Biochemist: How does a small protein hold on to a helical surface where leucine, isoleucine and phenylalanine side chains are interspersed with polar and charged ones?

Structural biologist: It has to cover the greasy patches while leaving the polar groups a partner or access to water. Our target is a Crp/Fnr family transcriptional regulator from Muribaculaceae, and the design is a 63-residue minibinder. All structures and binding outcomes here come from a prediction model rather than from measurement.

Biochemist: The target sequence is: MPHPIQTLKELFKLDAAQIESVERMFVERNFSKGDIFDGQHSMQAYVFYLKRGAARVFYTANGREHTVQFAFDDEYLDTRSATTEVTIMFMEDSEVIYMPVSEMHDFFSERESIHRQDAILFMNVALIHRIKNLEERIFYTQHASAVERYRWVINRYPRLLECATITQVASFLGLTKETLYRIRSGRYK

The starting binder is: MKIFDKDGNELIEIKEEYFEALSELYSKLVGDDDEDDSTSGAAILVVATLRFLGFDDDFTIVD

The two are predicted to dock like this:
């Protein structure tokens, strides 16, 4: 998915003042490989965009990690779960932009009514991309065979096998790692 | 389009180009065949966003 500001430029012919207004809503941050963005406190981030790098979103239940998302260059991260707090771990050095939720309401409120439309538009672009990503994942989880899930995920994320363990990939696909080993080895019938 | 709170304060004004953009986004969300009134779709997205931000439910919408 393209950069959120580039998407807005392409769809709506924004002028320089409008672009500048949207850009001011974001915080830029760098993370190193292995860094954690703790979901308990970091669920205060709204619209989390990975400009460059690799990240995994997961939660832990009963001592086991459950991977719910992978993200690579130019992708959005799902930092707000309806059911549980999630953790972001960066799988390589990464450049991120995000909008703090704690500041979102104040940022929106301090602007005049005419200038609030920039925030509304951007928020809805980000939400649509999130919905489409979730729909794709649900489709493959409910309908695709183990082989189809594997083929889908390696085509969707070309760098996945360079960054993630087999256990993490299996968790994301809803497969056992034994099944995934069989698929990768070519022994799956 | 303008949206007011229950006390008559103007919360947001949406200019034509932004209204058209939001209508197009809504159509992508529900599909072109599912919604003929793009004006209604843009208002839905704006109201939903205001509620997400924590504003109360009693809005007045004026075209």
């Amino acid at each position: 998915m393209p950069h959120p500001i580039q998407t807005l430029k392409e769809l709506f012919k924004l002028d320089a003042a409008q672009i500048e207004s949207v850009e001011r809503m974001f915080v830029e941050r760098n993370f190193s490989k292995g860094d954690i963005f703790d979901g308990q406190h970091s669920m205060q981030a709204y619209v989390f965009y990975l400009k460059r790098g690799a990240a995994r979103v997961f939660y832990t239940a009963n001592g086991r990690e459950h991977t719910v998302q992978f993200a690579f260059d130019d992708e959005y991260l799902d930092t707000r779960s309806a059911t549980t707090e999630v953790t972001i771990m960066f799988m390589e050095d990464s450049e991120v932009i995000y909008m703090p939720v704690s500041e979102m309401h104040d940022f929106f409120s301090e602007r005049e009514s005419i200038h609030r439309q920039d925030a509304i538009l951007f928020m809805n672009v980000a939400l649509i991309h999130r919905i489409k990503n979730l729909e794709e994942r649900i489709f493959y989880t409910q309908h695709a065979s183990a082989v189809e899930r594997y083929r889908w995920v390696i085509n969707r994320y070309p760098r996945l096998l360079e960054c993630a363990t087999i256990t993490q990939v299996a968790s994301f696909l809803g497969l056992t790692k034994e099944t995934l080993y069989r698929i990768r080895s070519g022994r799956y019938k | 389009m303008k949206i007011f709170d229950k006390d008559g304060n103007e919360l947001i004004e949406i200019k034509e180009e932004y209204f058209e953009a939001l209508s197009e986004l809504y159509s992508k969300l529900v599909g072109d065949d599912d919604e003929d009134d793009s004006t209604s779709g843009a208002a839905i997205l704006v109201v939903a966003t205001l509620r997400f931000l924590g504003f109360d439910d009693d809005f007045t919408i004026v075209d």

The first variant changes the binder's isoleucine 12 to valine, lysine 15 to aspartate and glutamate 24 to alanine. What happens?

Structural biologist: Predicted affinity rises, so this becomes the baseline, the best design so far. On the binder's second strand, the smaller Val12 keeps the target's Arg116 and Ile120 but trades Phe108 for Gln117. In the following loop, Asp15 gives up lysine's packing on the target's Ile114 and Gln117, keeps the backbone hydrogen bond to Gln117 and adds another. Pairing a carboxylate with that amide may help, though the edits cannot be separated. Position 24 has no steady contact either way.

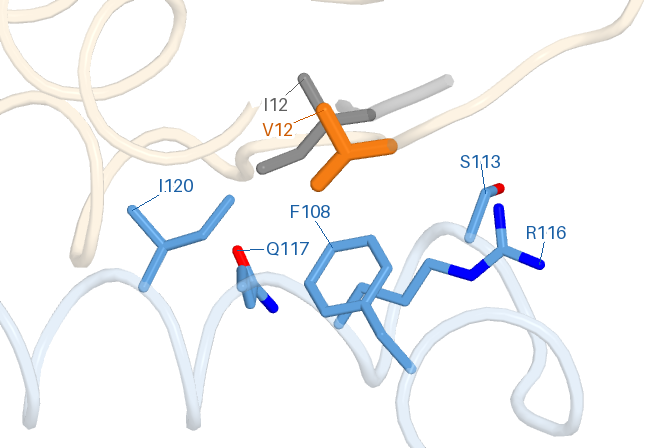
Isoleucine 12 to valine near the target's Phe108, Arg116, Gln117 and Ile120, with the old side chain gray, the new one orange and target residues blue. The close-ups each come from a single predicted structure, whose polar contacts are dashed; the discussion ignores those that don't recur across predictions.

Biochemist: What about valine 12 to isoleucine, glutamate 17 to aspartate and leucine 50 to isoleucine?

Structural biologist: The calculation strongly disfavors them and finds no reliable binding position, so the baseline stays. Ile12 was accommodated in the starting design, and Glu17 had no lasting contact. Leu50, in the binder's second helix, lay against the target's Phe108, and isoleucine's branch near the backbone might disturb that fit or the helix.

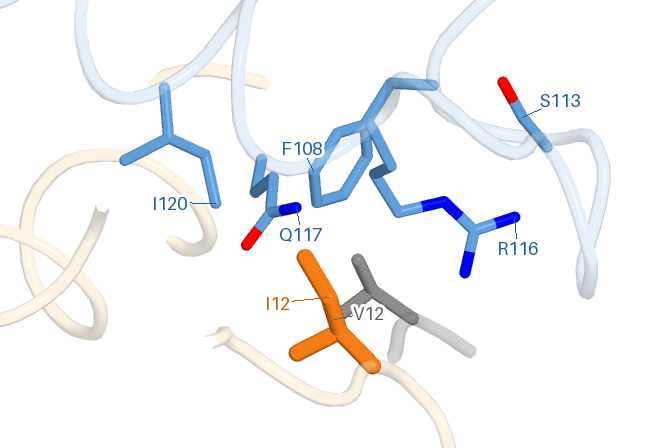
Valine 12 to isoleucine beside the target's Phe108, Arg116, Gln117 and Ile120.

Biochemist: And tyrosine 18 to tryptophan, alanine 21 to serine and phenylalanine 52 to tyrosine?

Structural biologist: Predicted affinity falls sharply, with no trustworthy complex, and the edits are dropped. Tyr18, in the binder's first helix, rested on the target's Gln117, Asp118 and Leu121 and hydrogen-bonded to Asp118. Tryptophan is bulkier and lacks the hydroxyl, making it a plausible cause. Ala21 only grazed the target's Phe12 and Leu121, while Phe52 met its Tyr46 and Met123.

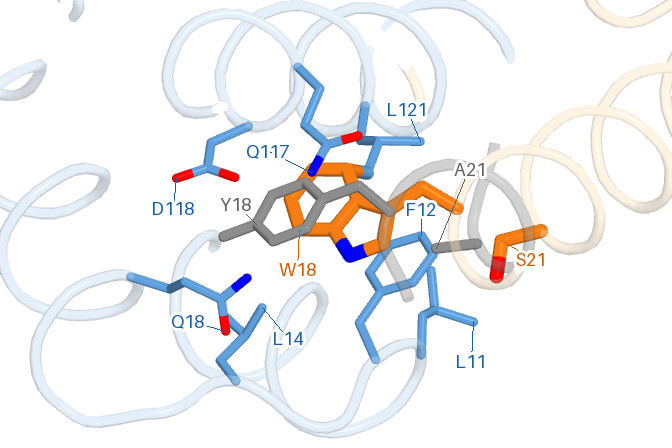
Tyrosine 18 to tryptophan and alanine 21 to serine, near the target's Phe12, Gln117, Asp118 and Leu121.

Biochemist: How do alanine 21 to lysine and lysine 28 to glutamate fare?

Structural biologist: The pair is predicted to diminish binding greatly and is set aside. No dependable arrangement emerges. Both original residues, on the first helix, only brushed the target, Ala21 at Phe12 and Leu121, and Lys28 at Lys132. Those contacts don't explain the result.

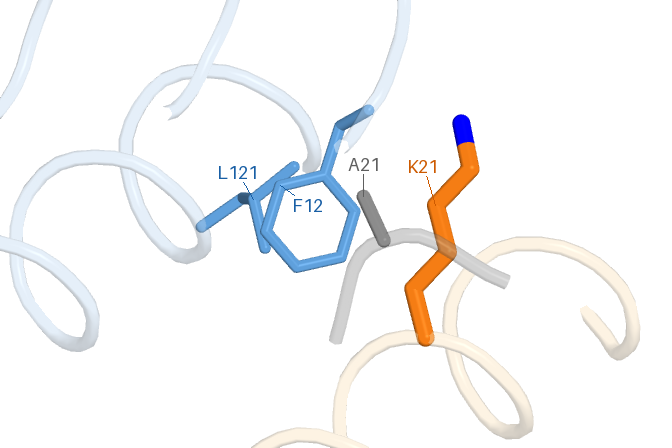
Alanine 21 to lysine, with the target's Phe12 and Leu121.

Biochemist: Suppose we take glutamate 10 to asparagine and isoleucine 14 to serine.

Structural biologist: That variant is heavily disfavored by the calculation, which cannot place it with confidence, and the baseline stands. The binder's loop residue Glu10 touched and hydrogen-bonded to the target's Ser113, and its strand residue Ile14 leaned on Gln117. Serine has far less nonpolar surface and might weaken both that packing and the strand.

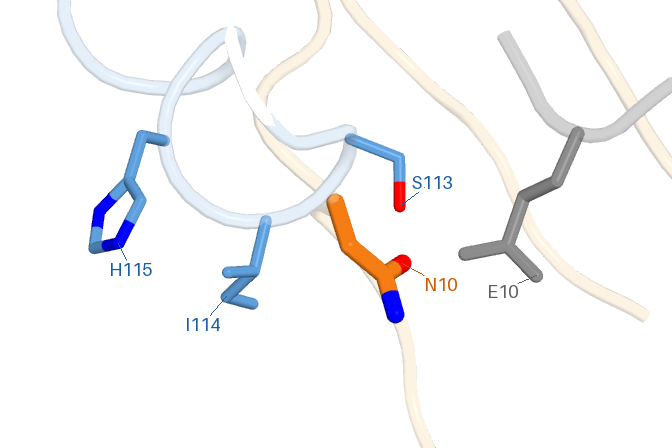
Glutamate 10 to asparagine, overlaid on the baseline's pose, near the target's Ser113, Ile114 and His115.

Biochemist: What comes of tyrosine 26 to tryptophan with lysine 28 to glutamate?

Structural biologist: They are predicted to boost binding, and both enter the baseline. Where Lys28 hardly reached the target's Lys132, Glu28 packs against it and forms a salt bridge and a backbone hydrogen bond. Replacing like charges with opposite ones is a reasonable explanation, although the same edit accompanied a large predicted loss earlier. Neither ring at position 26 holds a target contact, but an indirect effect is possible. The binder's Tyr18 also gains a hydrogen bond to the target's Gln18.

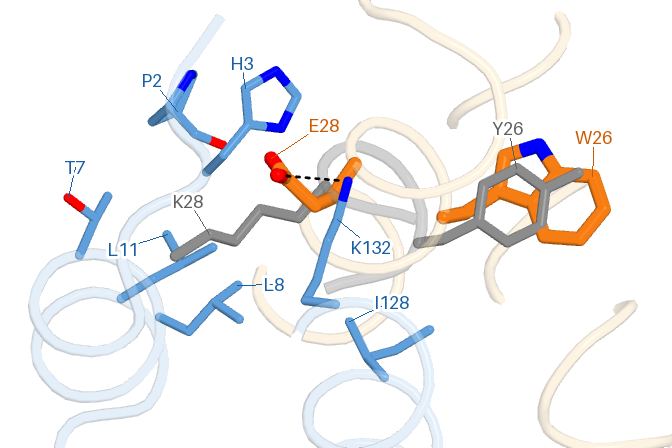
Lysine 28 to glutamate and tyrosine 26 to tryptophan, with the target's His3, Leu8, Leu11 and Lys132.

Biochemist: Now leucine 11 to isoleucine, aspartate 36 to glutamate and leucine 53 to phenylalanine?

Structural biologist: Predicted affinity falls, so none is kept. The binder's Ile11 retains the backbone hydrogen bond to the target's Arg116, and loop position 36 stays out of contact. On the second helix, Phe53 keeps leucine's partners, the target's Met104, Phe108 and Met123, and adds Tyr46. Meanwhile the binder's Thr49 loses Met123 and its Tyr18 loses the bond to Gln18, so the ring may be shifting the fit.

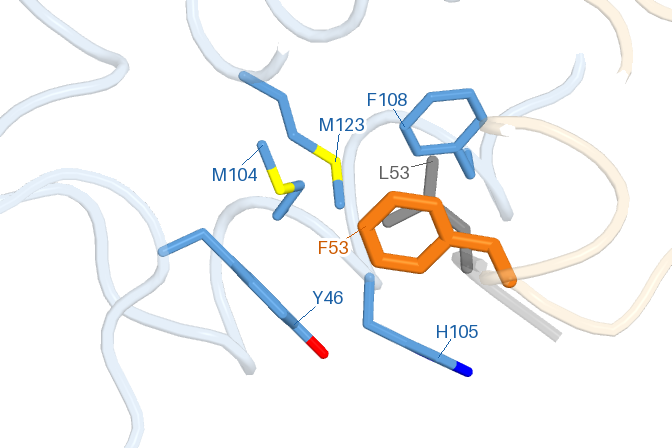
Leucine 53 to phenylalanine among the target's Tyr46, Met104, Phe108 and Met123.

Biochemist: And leucine 11 to isoleucine, threonine 49 to alanine and leucine 53 to phenylalanine?

Structural biologist: Predicted affinity is essentially unchanged, and we keep the baseline. Ile11 again holds the target's Arg116. Ala49 still touches the target's Ile120 and Met123 but loses threonine's hydrogen bond to Asn124. Phe53 extends to the target's Ala119 and Ile120 and gains a backbone bond with His105, while the binder's Glu10 leaves Ser113. Gains and losses may cancel.

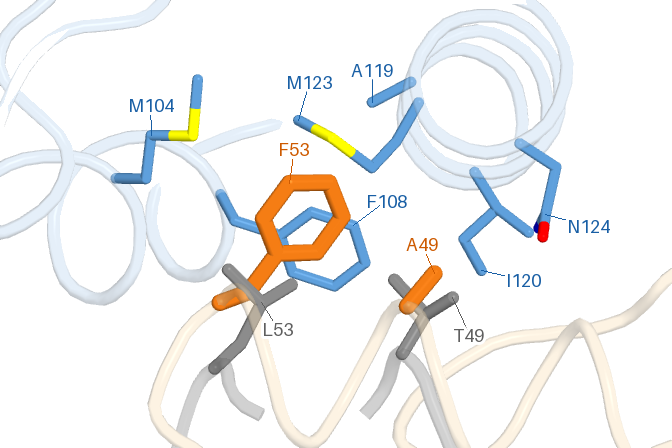
Leucine 53 to phenylalanine and threonine 49 to alanine, with the target's Phe108, Ile120, Met123 and Asn124.

Biochemist: Consider aspartate 15 to tryptophan, valine 46 to leucine and leucine 53 to isoleucine.

Structural biologist: A steep fall in predicted affinity leaves no credible complex, and we discard them. Tryptophan removes the carboxylate that could pair with the target's Gln117. The other edits reshape the second helix where Val46 met the target's Ile120 and Leu53 met Met104, Phe108 and Met123. Any could be responsible.

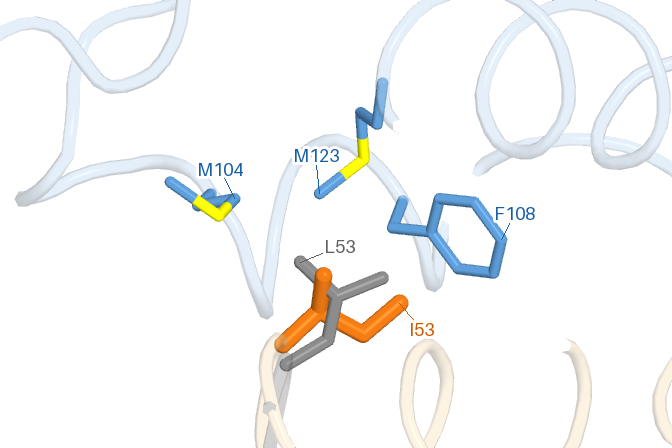
Leucine 53 to isoleucine, overlaid on the baseline's pose, with the target's Met104, Phe108 and Met123.

Biochemist: What do glutamate 10 to serine and glutamate 17 to glutamine do?

Structural biologist: The calculation favors them, giving a new baseline. Ser10 loses packing on the target's Ser113 but keeps a hydrogen bond to it. On the first helix, Glu17 only skimmed the target's Gln18, whereas Gln17 hydrogen-bonds to it and to the backbone of the target's Phe12. An amide can donate hydrogen bonds as a carboxylate cannot, which may contribute.

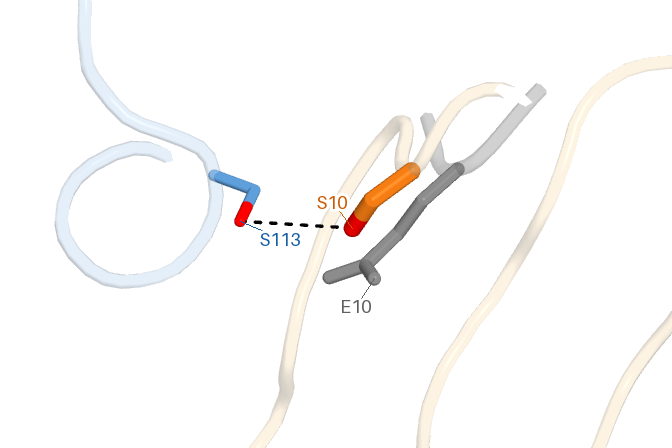
Glutamate 10 to serine beside the target's Ser113.

Biochemist: How about serine 10 to lysine, alanine 21 to lysine and phenylalanine 52 to tyrosine?

Structural biologist: Predicted affinity rises, and all three are carried forward. Lys10 packs against the target's Ser113 instead of hydrogen-bonding. Alanine at 21 touched the target's Phe12 and Leu121; lysine lies along its Leu11 and Leu121 and bonds to the backbone of its Leu11 and Lys13. A greasy stem with a polar tip seems suited to that spot. Tyr52 keeps the target's Met123 and exchanges Tyr46 and Met104 for Arg80 and Val101. Both Lys21 and Tyr52 appeared in strongly disfavored variants, so their effect apparently depends on the surrounding sequence.

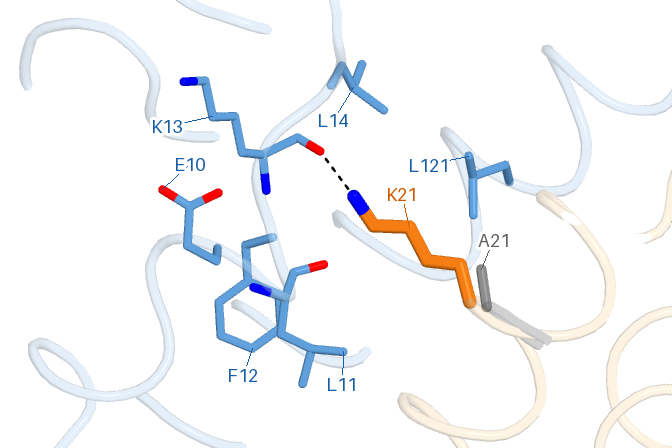
Alanine 21 to lysine among the target's Leu11, Phe12, Lys13 and Leu121.

Biochemist: Take aspartate 15 to leucine, tyrosine 18 to serine and leucine 25 to threonine.

Structural biologist: These are predicted to diminish binding severely, with no convincing placement, and the baseline holds. They remove the carboxylate near the target's Gln117 and the ring over its Asp118 and Leu121. They also shorten the first helix's Leu25, which nestled among the target's Leu11, Phe12, Asn124, Val125 and Ile128. Probably too much of this face is lost together.

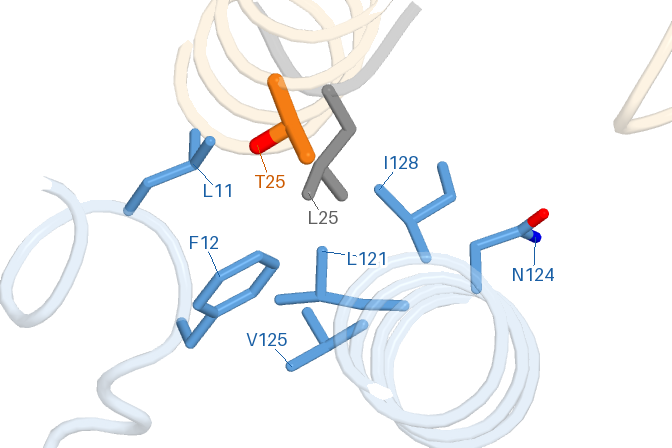
Leucine 25 to threonine, overlaid on the baseline's pose, with the target's Leu11, Phe12, Val125 and Ile128.

Biochemist: And alanine 48 to asparagine, threonine 49 to alanine and leucine 53 to phenylalanine?

Structural biologist: The calculation disfavors them by a wide margin, so they are left behind. Position 48 makes no steady contact before or after. Ala49 loses the bond to the target's Asn124, and both it and Phe53 leave Met123 and touch Ile120. The binder's Lys21 and Leu25 also lose the target's Leu11. Ala49 and Phe53 were tolerated together earlier, so the changed baseline, the absence of the position 11 edit or asparagine's poor helix-forming tendency may matter.

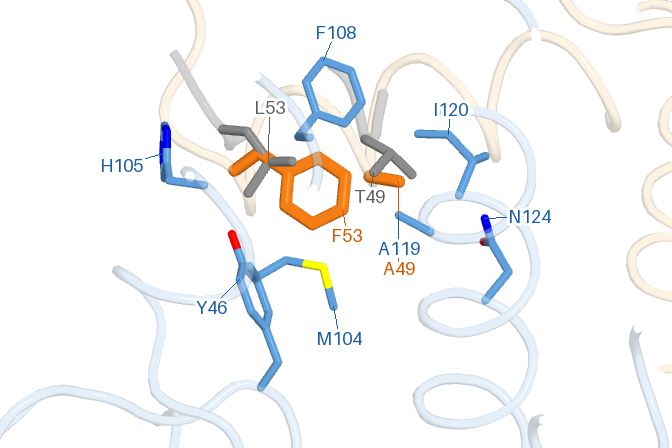
Leucine 53 to phenylalanine and threonine 49 to alanine, near the target's Met104, Phe108, Ile120 and Asn124.

Biochemist: What of valine 46 to alanine with leucine 53 to phenylalanine?

Structural biologist: Predicted affinity falls, and the baseline remains. Ala46 still reaches the target's Ile120, and Phe53 adds Tyr46 and His105 to leucine's partners. However, the binder's Thr49 loses Met123 and its Leu29 loses Ile128. The larger ring seems to rearrange the packing without improving it.

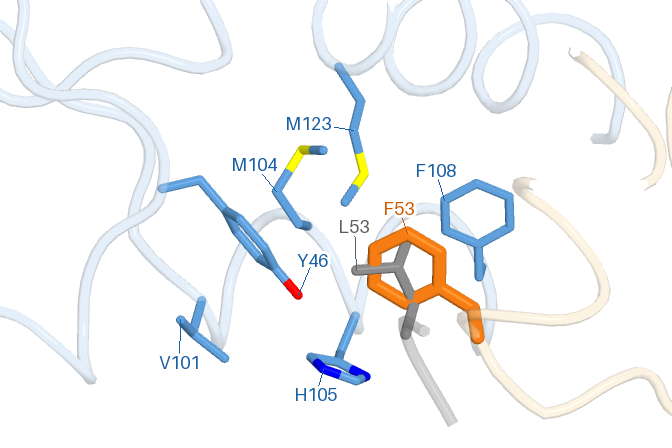
Leucine 53 to phenylalanine with the target's Tyr46, Met104, His105, Phe108 and Met123.

Biochemist: And valine 46 to alanine with valine 47 to glutamine?

Structural biologist: The pair is predicted to diminish binding substantially and is not adopted. Ala46 stays on the target's Ile120, and neither residue at 47 has a lasting contact, so local contacts explain little. Farther off, the binder's Lys21 loses its bond to the target's Lys13, and Leu25 loses the target's Leu11. Replacing both valines might unsettle the binder's own core.

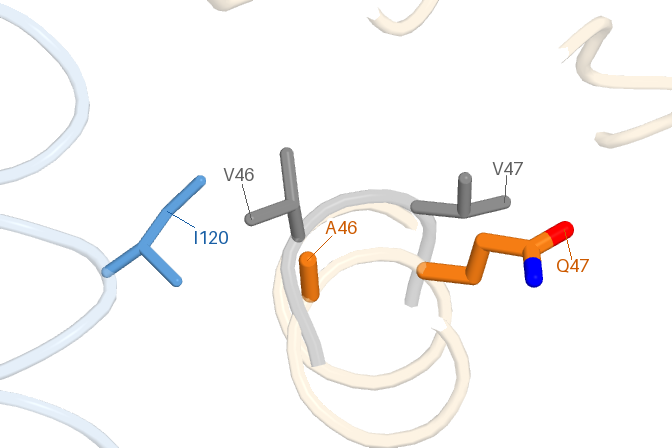
Valine 46 to alanine and valine 47 to glutamine, with the target's Ile120.

Biochemist: What happens with lysine 10 to leucine, leucine 11 to isoleucine and glutamate 20 to aspartate?

Structural biologist: The calculation has no clear preference, so the baseline is retained. Leu10 rests on the target's Ser113 as lysine did, Ile11 preserves the backbone bond to Arg116, and position 20, on the first helix, remains out of contact.

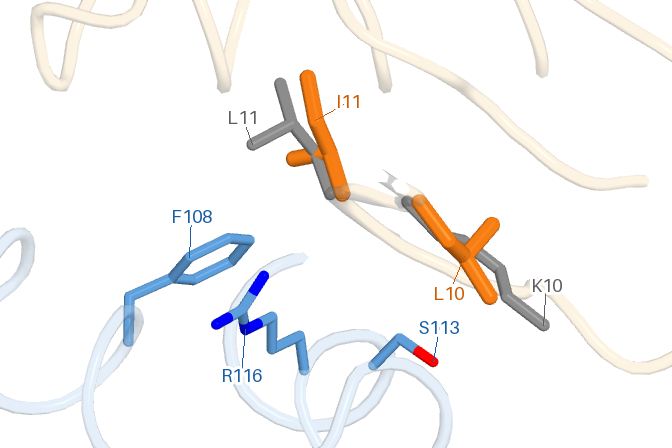
Leucine 11 to isoleucine and lysine 10 to leucine, near the target's Phe108, Ser113 and Arg116.

Biochemist: Which design comes out best overall?

Structural biologist: The variant that brought in Lys10, Lys21 and Tyr52, which also carries Val12, Asp15, Gln17, Ala24, Trp26 and Glu28. Its predicted affinity is far above the starting design's, and its interface is modelled with confidence.

Its sequence is: MKIFDKDGNKLVEIDEQYFEKLSALWSELVGDDDEDDSTSGAAILVVATLRYLGFDDDFTIVD

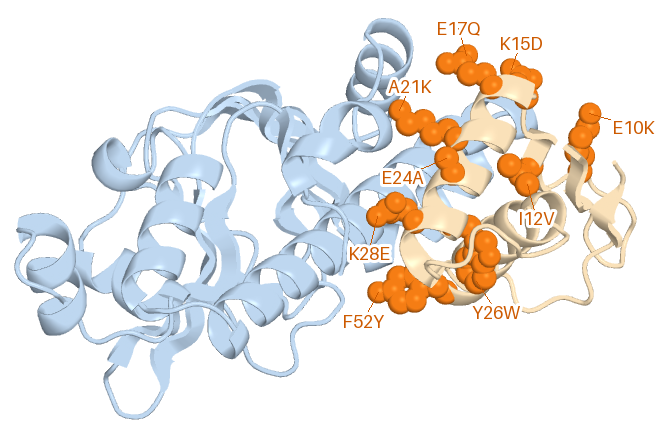
The final complex, with the target pale blue, the binder pale orange and side chains that differ from the start as orange spheres.

Biochemist: So what does this target want from a binder?

Structural biologist: The predictions favor nonpolar packing from both binder helices, with polar partners around it, though no edit was tested alone. On the first helix, that means Tyr18 against the target's Asp118 and Leu121, and leucines at 22, 25 and 29 along its helix from Leu121 to Ile131. On the second, Val46, Leu50, Tyr52 and Leu53 cover the target's Met104, Phe108, Ile120 and Met123, while Thr49 bonds to Asn124.

The favored polar partners are Asp15 for the target's Gln117, Lys21 for the backbone at its Leu11 and Lys13, and Glu28 for its Lys132. The binder's strand supplies backbone hydrogen bonds, with some freedom of side chain at 10 and 11.

The predictions argue against combinations that put a large nonpolar residue at 15, replace Tyr18, make 14 or 25 small and polar, or alter Val46. Phenylalanine at 53 reaches more of the target, yet no variant carrying it is favored over its baseline.